Side-chain preferences of a nanobody against a LytTr domain protein

The surface covered by the binder is a group of short strands and their adjoining loops on a LytTr DNA-binding domain-containing protein from Mucilaginibacter. It offers aliphatic side chains, histidines, acidic groups and exposed backbone. The binder is a nanobody of 114 residues, numbered sequentially along its chain rather than by an antibody convention. All structures and outcomes are computed, and statements about binding reflect the predicted quality of the interface, without experimental support.

Target sequence: MKQLLNFGTDFSLGAEPDNKKIRLVIYKKDLELVCRKTTLMEIKRFLDSTEEKLFKGRLQLLKDHDHILIKAKNEVAGITTRQALYNYLASVS

Starting binder sequence: QVQLVESGGGLVQVGGSLRLSCVVSGSVRSILLIGWYRQAPGKRREMVADILPNRRRDYAGSVKGRFTISRDNAKKTSYLQMNNVKPEDTGVYYCRLRSDNEYWGQGTQVTVSS

Here is the predicted structure of the unmutated complex.
């Protein structure tokens, strides 16, 4: 089973290789809800920047003080630390 | 409607201890984070400690080993135990709750004196 980042909610985040990109997936109760193709560099740039929001579609990452809020289809899927998100993405790269 | 009420602030001597409480009233459907922030005069409000749904506790580096966050779900209360306090701990301490919405308390003053 692939490693997932669990939020302690009904949702989790997965990341899978997709050619030269990665496919971020939000699962709800183990079913894929939304996905988004990106690169590790794009995510890392966001985490290191002052930008408050990444992505404009159905999967969004938002800065919430010292944390990252994850939204899927207008639902708040979860919240995690910058460190936990970074460590997860590093582990699947 | 959701309300957060802090208590337990006050004057404390350097090296002393103080316990802050935050009582949550009203109905909150899903708590994603409950935590404590502080703001010193002339500084930005900063995170002190919080609890995430996976029960992970995070602390600011300046308070690690001295402060402990906990919660009592039956009493709908979060606590911040402040030990070995320093002058730089002086400030207004705010309780924060994140669900689909964000809620803040009104703050409680902590003043560390020599």
């Amino acid at each position: 089973m692939k490693q997932l980042l669990n939020f302690g909610t009904d949702f989790s985040l997965g990341a899978e290789p997709d050619n030269k990109k990665i496919r971020l997936v939000i699962y709800k109760k183990d079913l894929e809800l939304v996905c988004r193709k990106t690169t590790l560099m794009e995510i890392k740039r966001f985490l290191d920047s002052t930008e408050e929001k990444l992505f404009k579609g159905r999967l969004q990452l938002l800065k919430d003080h010292d944390h990252i809020l994850i939204k899927a289809k207008n639902e708040v899927a979860g919240i995690t630390t910058r460190q936990a998100l970074y460590n997860y993405l590093a582990s699947v790269s | 409607q959701v309300q957060l009420v802090e208590s337990g602030g006050g004057l404390v001597q350097v090296g002393g201890s103080l316990r802050l409480s935050c009582v949550v009233s009203g109905s909150v459907r899903s708590i994603l984070l409950i935590g404590w922030y502080r703001q010193a005069p002339g500084k930005r409000r900063e995170m002190v400690a919080d609890i995430l749904p996976n029960r992970r506790r995070d602390y600011a580096g300046s308070v690690k080993g001295r402060f402990t966050i906990s919660r009592d779900n039956a009493k709908k209360t979060s606590y911040l135990q402040m030990n070995n306090v320093k002058p730089e701990d002086t400030g207004v301490y705010y309780c924060r709750l994140r669900s689909d919405n964000e809620y803040w308390g009104q703050g409680t003053q902590v003043t560390v004196s020599s």

Initially, the binder's CDR1 lies against target Val76 and His67, and CDR2 against His67 and Gly8. CDR3 meets target Asp64 and His65, the latter also contacted by the framework residues Tyr37 and Trp104. Each design modifies the running best, at first the starting binder, and its substitutions are carried forward only where stated. Substitutions always refer to the binder.

The first design, P53A, replaces a CDR2 proline that rests on target Gly8. When introduced into this binder, it is predicted to improve binding greatly, and it becomes the running best. Ala53 still meets Gly8, while binder Leu32 gains contact with target Gly78 and Ile79, and binder Leu33 with Ile79. Removing the rigid ring may let the binder settle closer to this nonpolar patch.

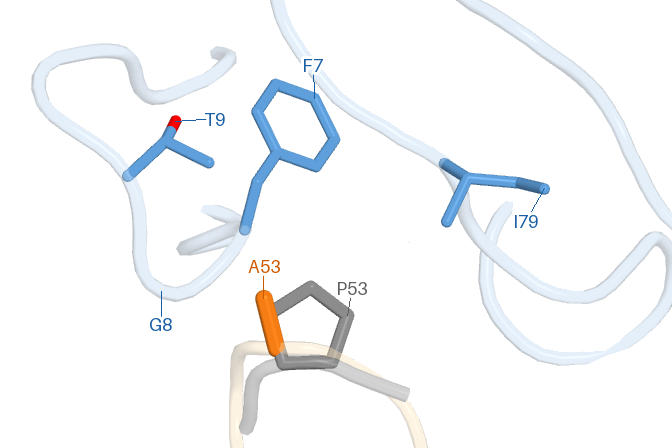
P53A near target Phe7, Gly8, Thr9 and Ile79, with the old side chain gray, the new one orange and target residues blue. These views use one predicted model apiece and draw its polar contacts as dashes; the discussion ignores those that don't recur across predictions.

D50Y+R56Y alters two CDR2 residues: Asp50, which hydrogen bonds to target His67, and Arg56, which lies against target Thr81. The pair may render the binder far less potent than the running best. The modelled pose changes, placing Tyr50 on target Ile79 and Tyr56 on Gly8 and Thr9. Loss of the hydrogen bond is a plausible cause, although the two substitutions cannot be separated.

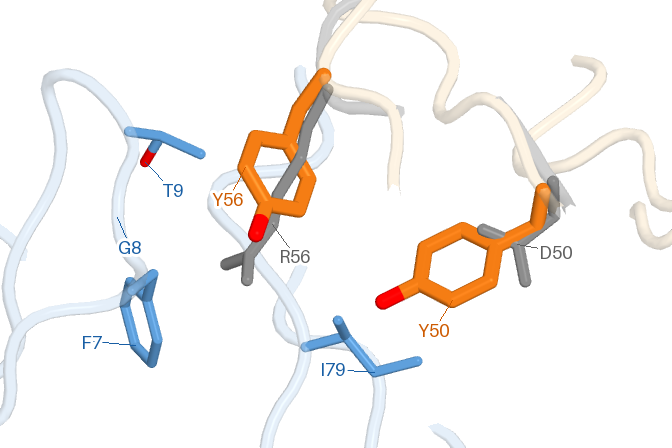
D50Y+R56Y near target Phe7, Gly8, Thr9 and Ile79, with the earlier binder superimposed on this design's pose.

D58L replaces a CDR2 aspartate that only grazes target His67 and Thr81. It probably impairs binding. Leu58 retains just a marginal contact with His67, so a nonpolar group may be poorly suited to an edge where it finds little to cover.

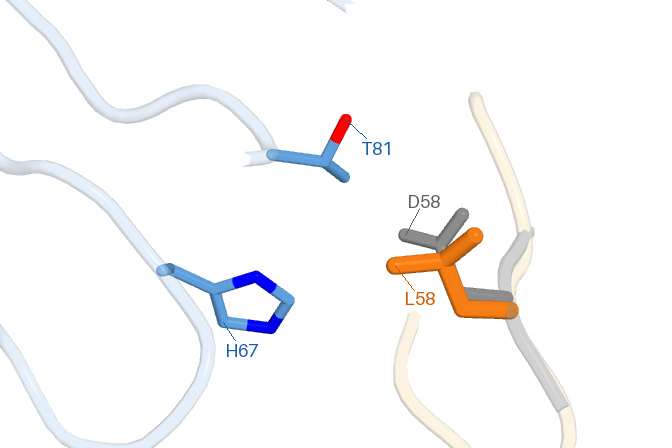
D58L beside target His67 and Thr81.

L33H changes the CDR1 leucine that lies against target His67 and Ile79. According to the prediction, it makes the binder much worse at holding the target. His33 keeps only the His67 contact, and although binder Leu52 now reaches His67, Leu32 loses target Gly78. A polar ring is presumably a poor substitute for leucine beside Ile79.

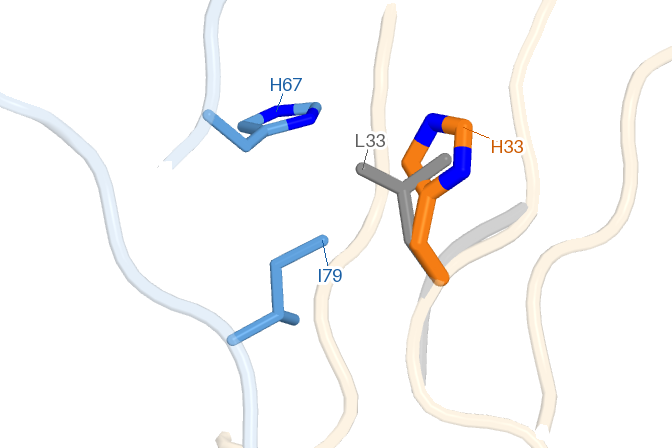
L33H beside target His67 and Ile79.

S30N+L33T changes the same leucine together with Ser30, a CDR1 residue that brushes target Thr9. When the pair is introduced into the running best, predicted binding declines sharply. No reliable arrangement of the complex emerges. Threonine may be too short and polar to replace leucine, but a contribution from Asn30 cannot be excluded.

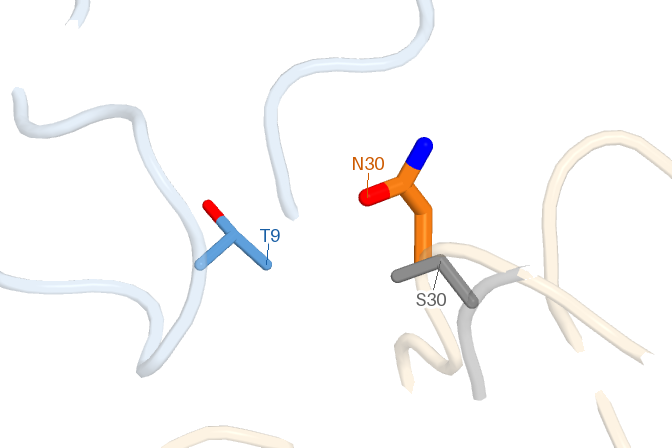
S30N near target Thr9, with the variant superimposed on the earlier pose.

A53T places a branched, hydroxyl-bearing side chain where the CDR2 alanine meets target Gly8. The predicted result is much poorer binding. Thr53 preserves that contact, and binder Leu52 even gains target His67 and Ile79, so the contacts do not explain the loss. Branching so close to the backbone may be awkward against this loop.

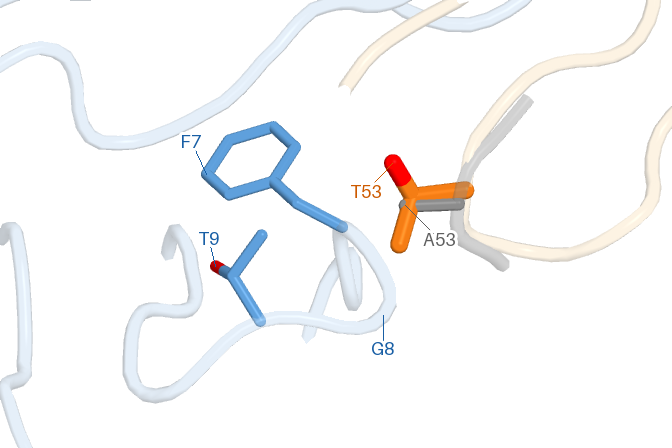
A53T beside target Phe7, Gly8 and Thr9.

L33S alone shortens the leucine that contacts target His67 and Ile79. In this binder, it is predicted to impair binding severely, and the complex cannot be modelled with confidence. Since histidine, threonine and serine all accompany large losses here, the position appears to need a substantial nonpolar side chain.

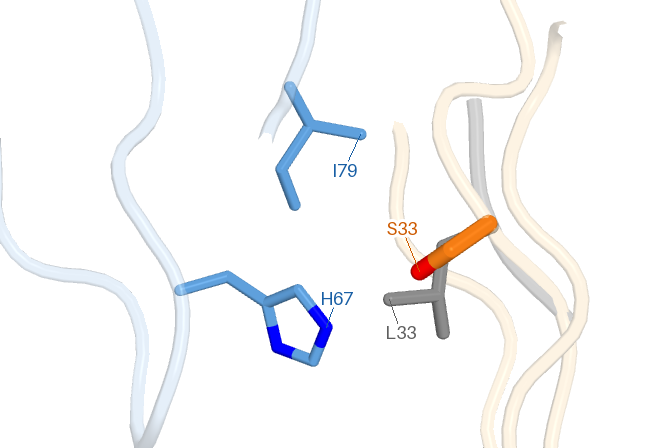
L33S near target His67 and Ile79, with the variant superimposed on the earlier pose.

R55G+D100Q replaces Arg55 in CDR2, which has no persistent target contact, and Asp100 in CDR3, which skims target Val76. The pair may render the binder more potent, and it is carried into the running best. Gly55 makes no stable contact either, whereas Gln100 lies against Val76 and hydrogen bonds to its backbone. Binder Leu52 and Arg98 gain target Ile79, while Leu32 loses Gly78 and Leu33 loses His67. The longer, neutral glutamine seems well suited to reaching the strand, though the glycine may also contribute by changing the flexibility of CDR2.

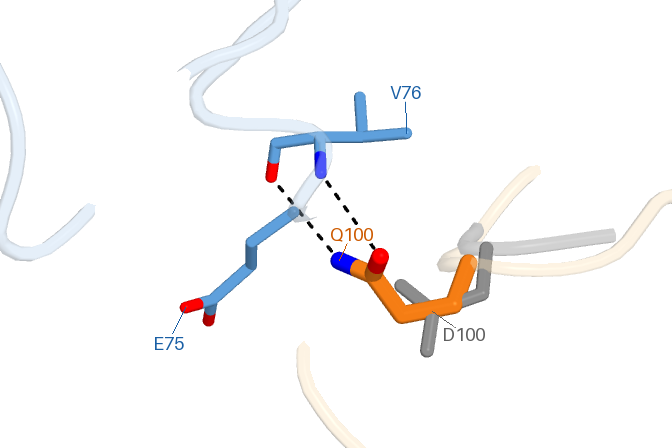
D100Q beside target Glu75 and Val76.

L52I+D58E makes two conservative changes in CDR2, where Leu52 now rests on target Ile79 and Thr80, and Asp58 on His67. It probably makes little difference to binding and is not retained. Ile52 keeps only Ile79, Glu58 reaches both His67 and Thr81, and binder Arg56 loses Thr81. These gains and losses may roughly cancel.

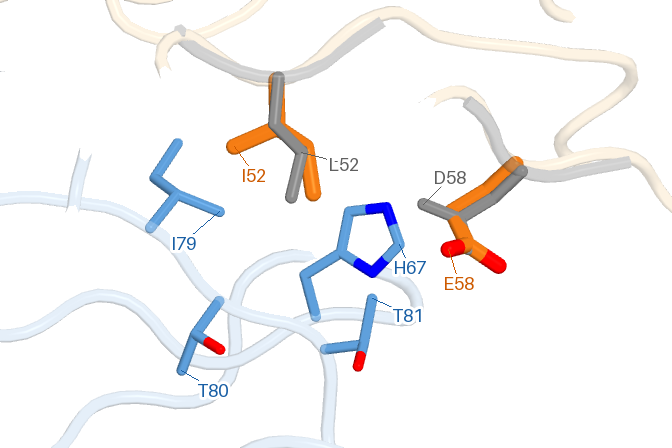
L52I+D58E among target His67, Ile79, Thr80 and Thr81.

D58N converts the aspartate lying against target His67 into its neutral amide. According to the prediction, it makes the binder better at holding the target, and it joins the running best. Asn58 has only slight contact with His67 and Thr81, which does not account for the gain. Shedding charge near the target's acidic Asp64 and Asp66 could help, but the earlier leucine result suggests that polarity must be preserved.

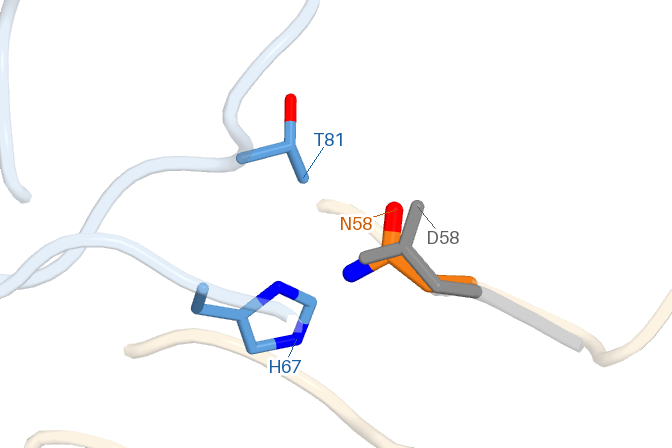
D58N beside target His67 and Thr81.

N58S+R96H changes that lightly engaged asparagine and also Arg96 in CDR3, which forms a salt bridge with target Asp64 and lies against His65. With both introduced into the running best, modelled binding declines. Ser58 touches the target as lightly as asparagine does, while His96 loses the salt bridge and scarcely reaches His65. The shorter, largely uncharged histidine is the likelier cause, although it is not tested alone.

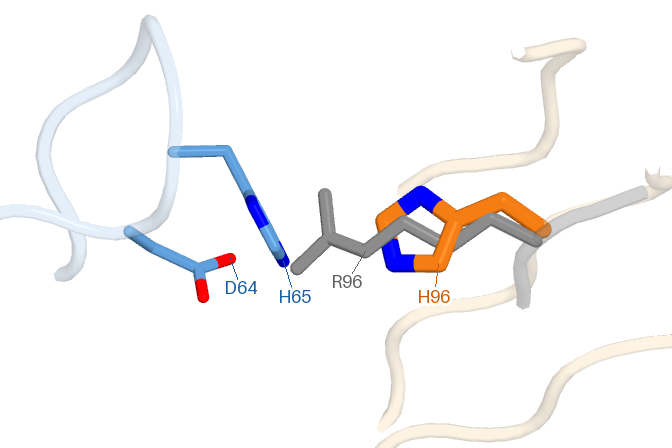
R96H beside target Asp64 and His65.

R96K exchanges the same arginine, the partner of target Asp64 and His65, for another basic residue. The predicted outcome is poorer binding. Lys96 keeps the salt bridge and hydrogen bonds to His65, but binder Glu102 loses its own hydrogen bond to that histidine. Charge alone appears insufficient, perhaps because the flat guanidinium of arginine lies better against the imidazole ring.

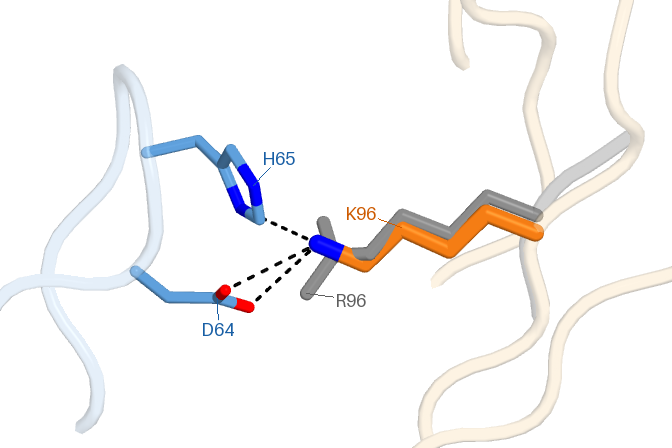
R96K beside target Asp64 and His65.

L32M+L52F replaces two leucines, Leu32 of CDR1 on target Val76 and Ile79, and Leu52 of CDR2 on Ile79 and Thr80. Introduced together, they are expected to impair binding. Met32 trades Ile79 for Gly78, Phe52 adds His67 and Thr81, and binder Asn58 closes on Thr81. However, the backbone hydrogen bond between binder Asn54 and target Phe7 disappears. The added bulk may displace CDR2, though neither substitution can be singled out.

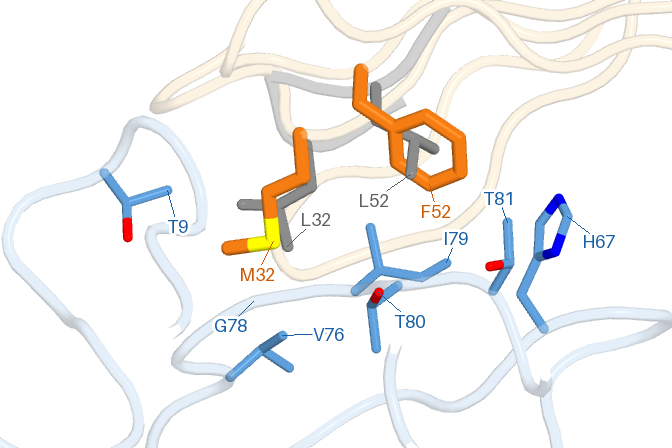
L32M+L52F among target His67, Val76, Gly78, Ile79, Thr80 and Thr81.

E102S removes a CDR3 glutamate that hydrogen bonds to target His65 but sits near the similarly charged Asp64. It may leave the binder about as potent as the running best, and it is not retained. Ser102 has no lasting target contact, binder Arg96 loses His65, and framework Met47 gains target Asp66. Relief of repulsion plausibly offsets the lost hydrogen bond.

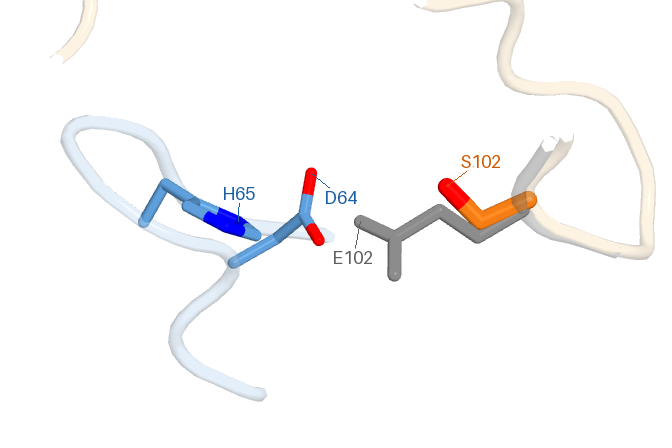
E102S near target Asp64 and His65.

D50V replaces, this time on its own, the CDR2 aspartate that contacts and hydrogen bonds to target His67. It probably impairs binding severely. The modelled pose shifts and Val50 has no stable target contact. Since the design containing Tyr50 also moves, the bond between carboxylate and histidine appears to help fix the binder's orientation.

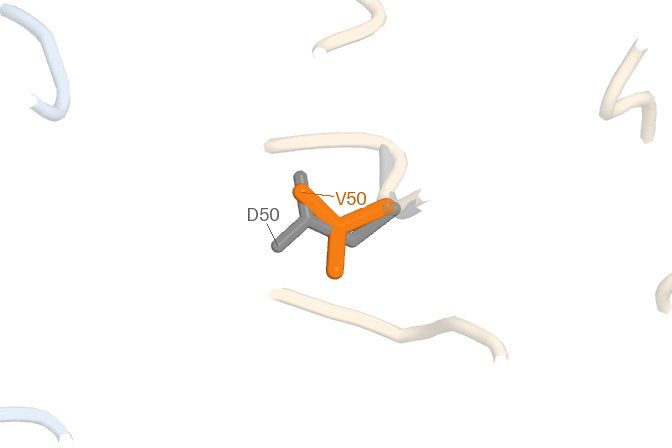
D50V with the earlier binder superimposed on this design's pose, no target residue being near enough to draw.

A53F puts an aromatic ring in place of the CDR2 methyl group facing target Gly8. According to the prediction, it makes the binder worse at holding the target. Phe53 spreads over target Asn6, Phe7 and Gly8, and binder Met47 reaches Asp66, but Leu32 loses Val76 while Leu33 and Leu52 both lose Ile79. The ring seems to gain local contact by lifting the leucines off their patch.

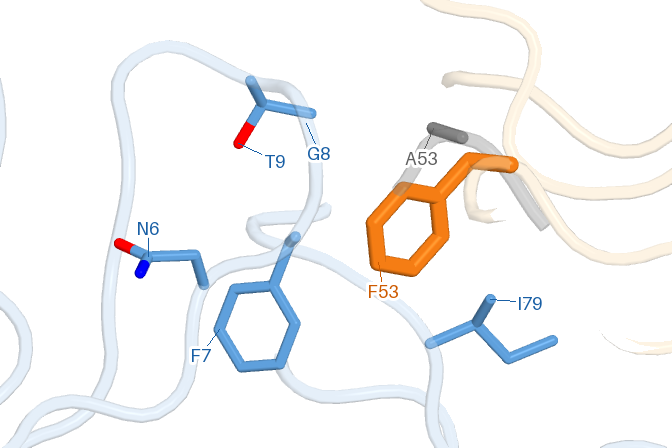
A53F near target Asn6, Phe7, Gly8, Thr9 and Ile79.

N54Y replaces a CDR2 asparagine that hydrogen bonds to the backbone of target Asn6, lies against Phe7 and shares a backbone hydrogen bond with it. When it enters the running best, predicted binding declines. Tyr54 still contacts Phe7 and hydrogen bonds to target Thr80, but both original bonds are lost, as is the contact of binder Arg96 with target His65. The compact amide probably fits this exposed backbone better.

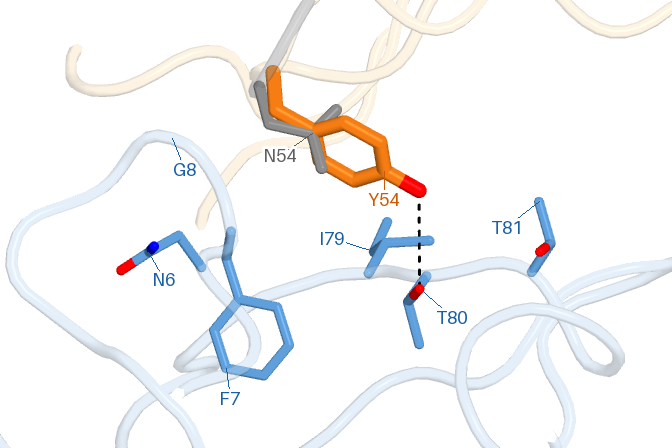
N54Y near target Asn6, Phe7, Gly8 and Thr80.

R98G removes a CDR3 side chain that forms a salt bridge with target Asp64 and lies across Leu69 and Ile79. The prediction is poorer binding. Gly98 makes no persistent contact, which suggests that arginine serves both through its charged tip and through its aliphatic stem.

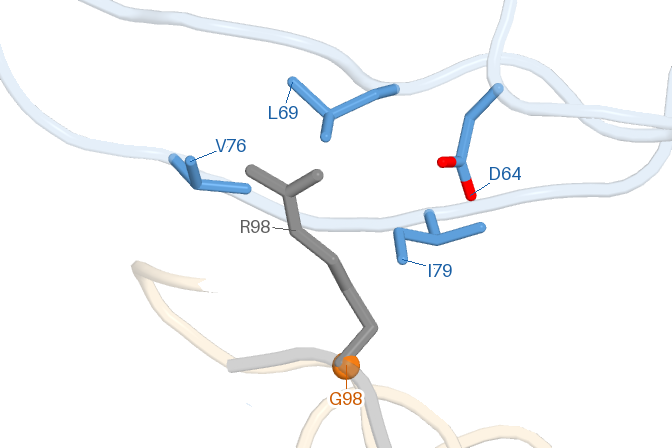
R98G near target Asp64, Leu69, Val76 and Ile79.

The best design overall is therefore P53A+R55G+D58N+D100Q. Its interface is modelled with confidence, and it is predicted to bind far better than the starting binder.

Final binder sequence: QVQLVESGGGLVQVGGSLRLSCVVSGSVRSILLIGWYRQAPGKRREMVADILANGRRNYAGSVKGRFTISRDNAKKTSYLQMNNVKPEDTGVYYCRLRSQNEYWGQGTQVTVSS

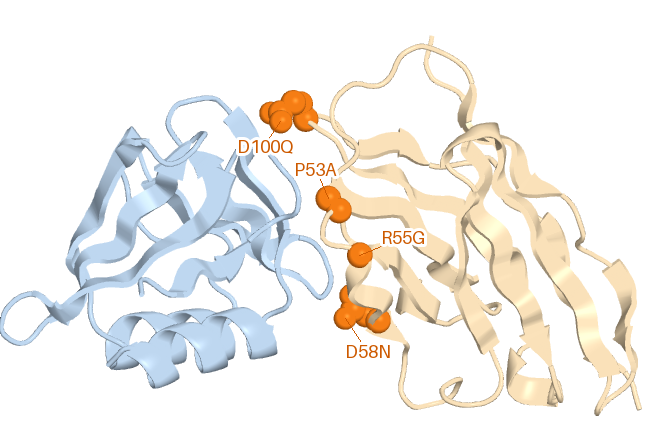
The final complex, with the target pale blue, the binder pale orange and the side chains that differ from the start shown as orange spheres.

The predictions favor a binder that covers target Val76 and Ile79 with aliphatic side chains: leucine at 33 above all, with leucines at 32 and 52, where isoleucine appears tolerable. They favor Asp50 as the hydrogen-bonding partner of target His67, and arginines at 96 and 98 against target Asp64. The loop from target Asn6 to Gly8 is best met by alanine at 53 and asparagine at 54. At the margins, neutral amides are preferred, namely Asn58 and, in combination with Gly55, Gln100 on the Val76 backbone, while Glu102 appears dispensable. The changes to avoid are polar residues at 33, loss of the carboxylate at 50, leucine at 58, replacement of either CDR3 arginine, and proline, threonine or aromatic bulk at 53. Larger side chains elsewhere in CDR2 also warrant caution, since the contacts they add tend to accompany the loss of existing hydrogen bonds.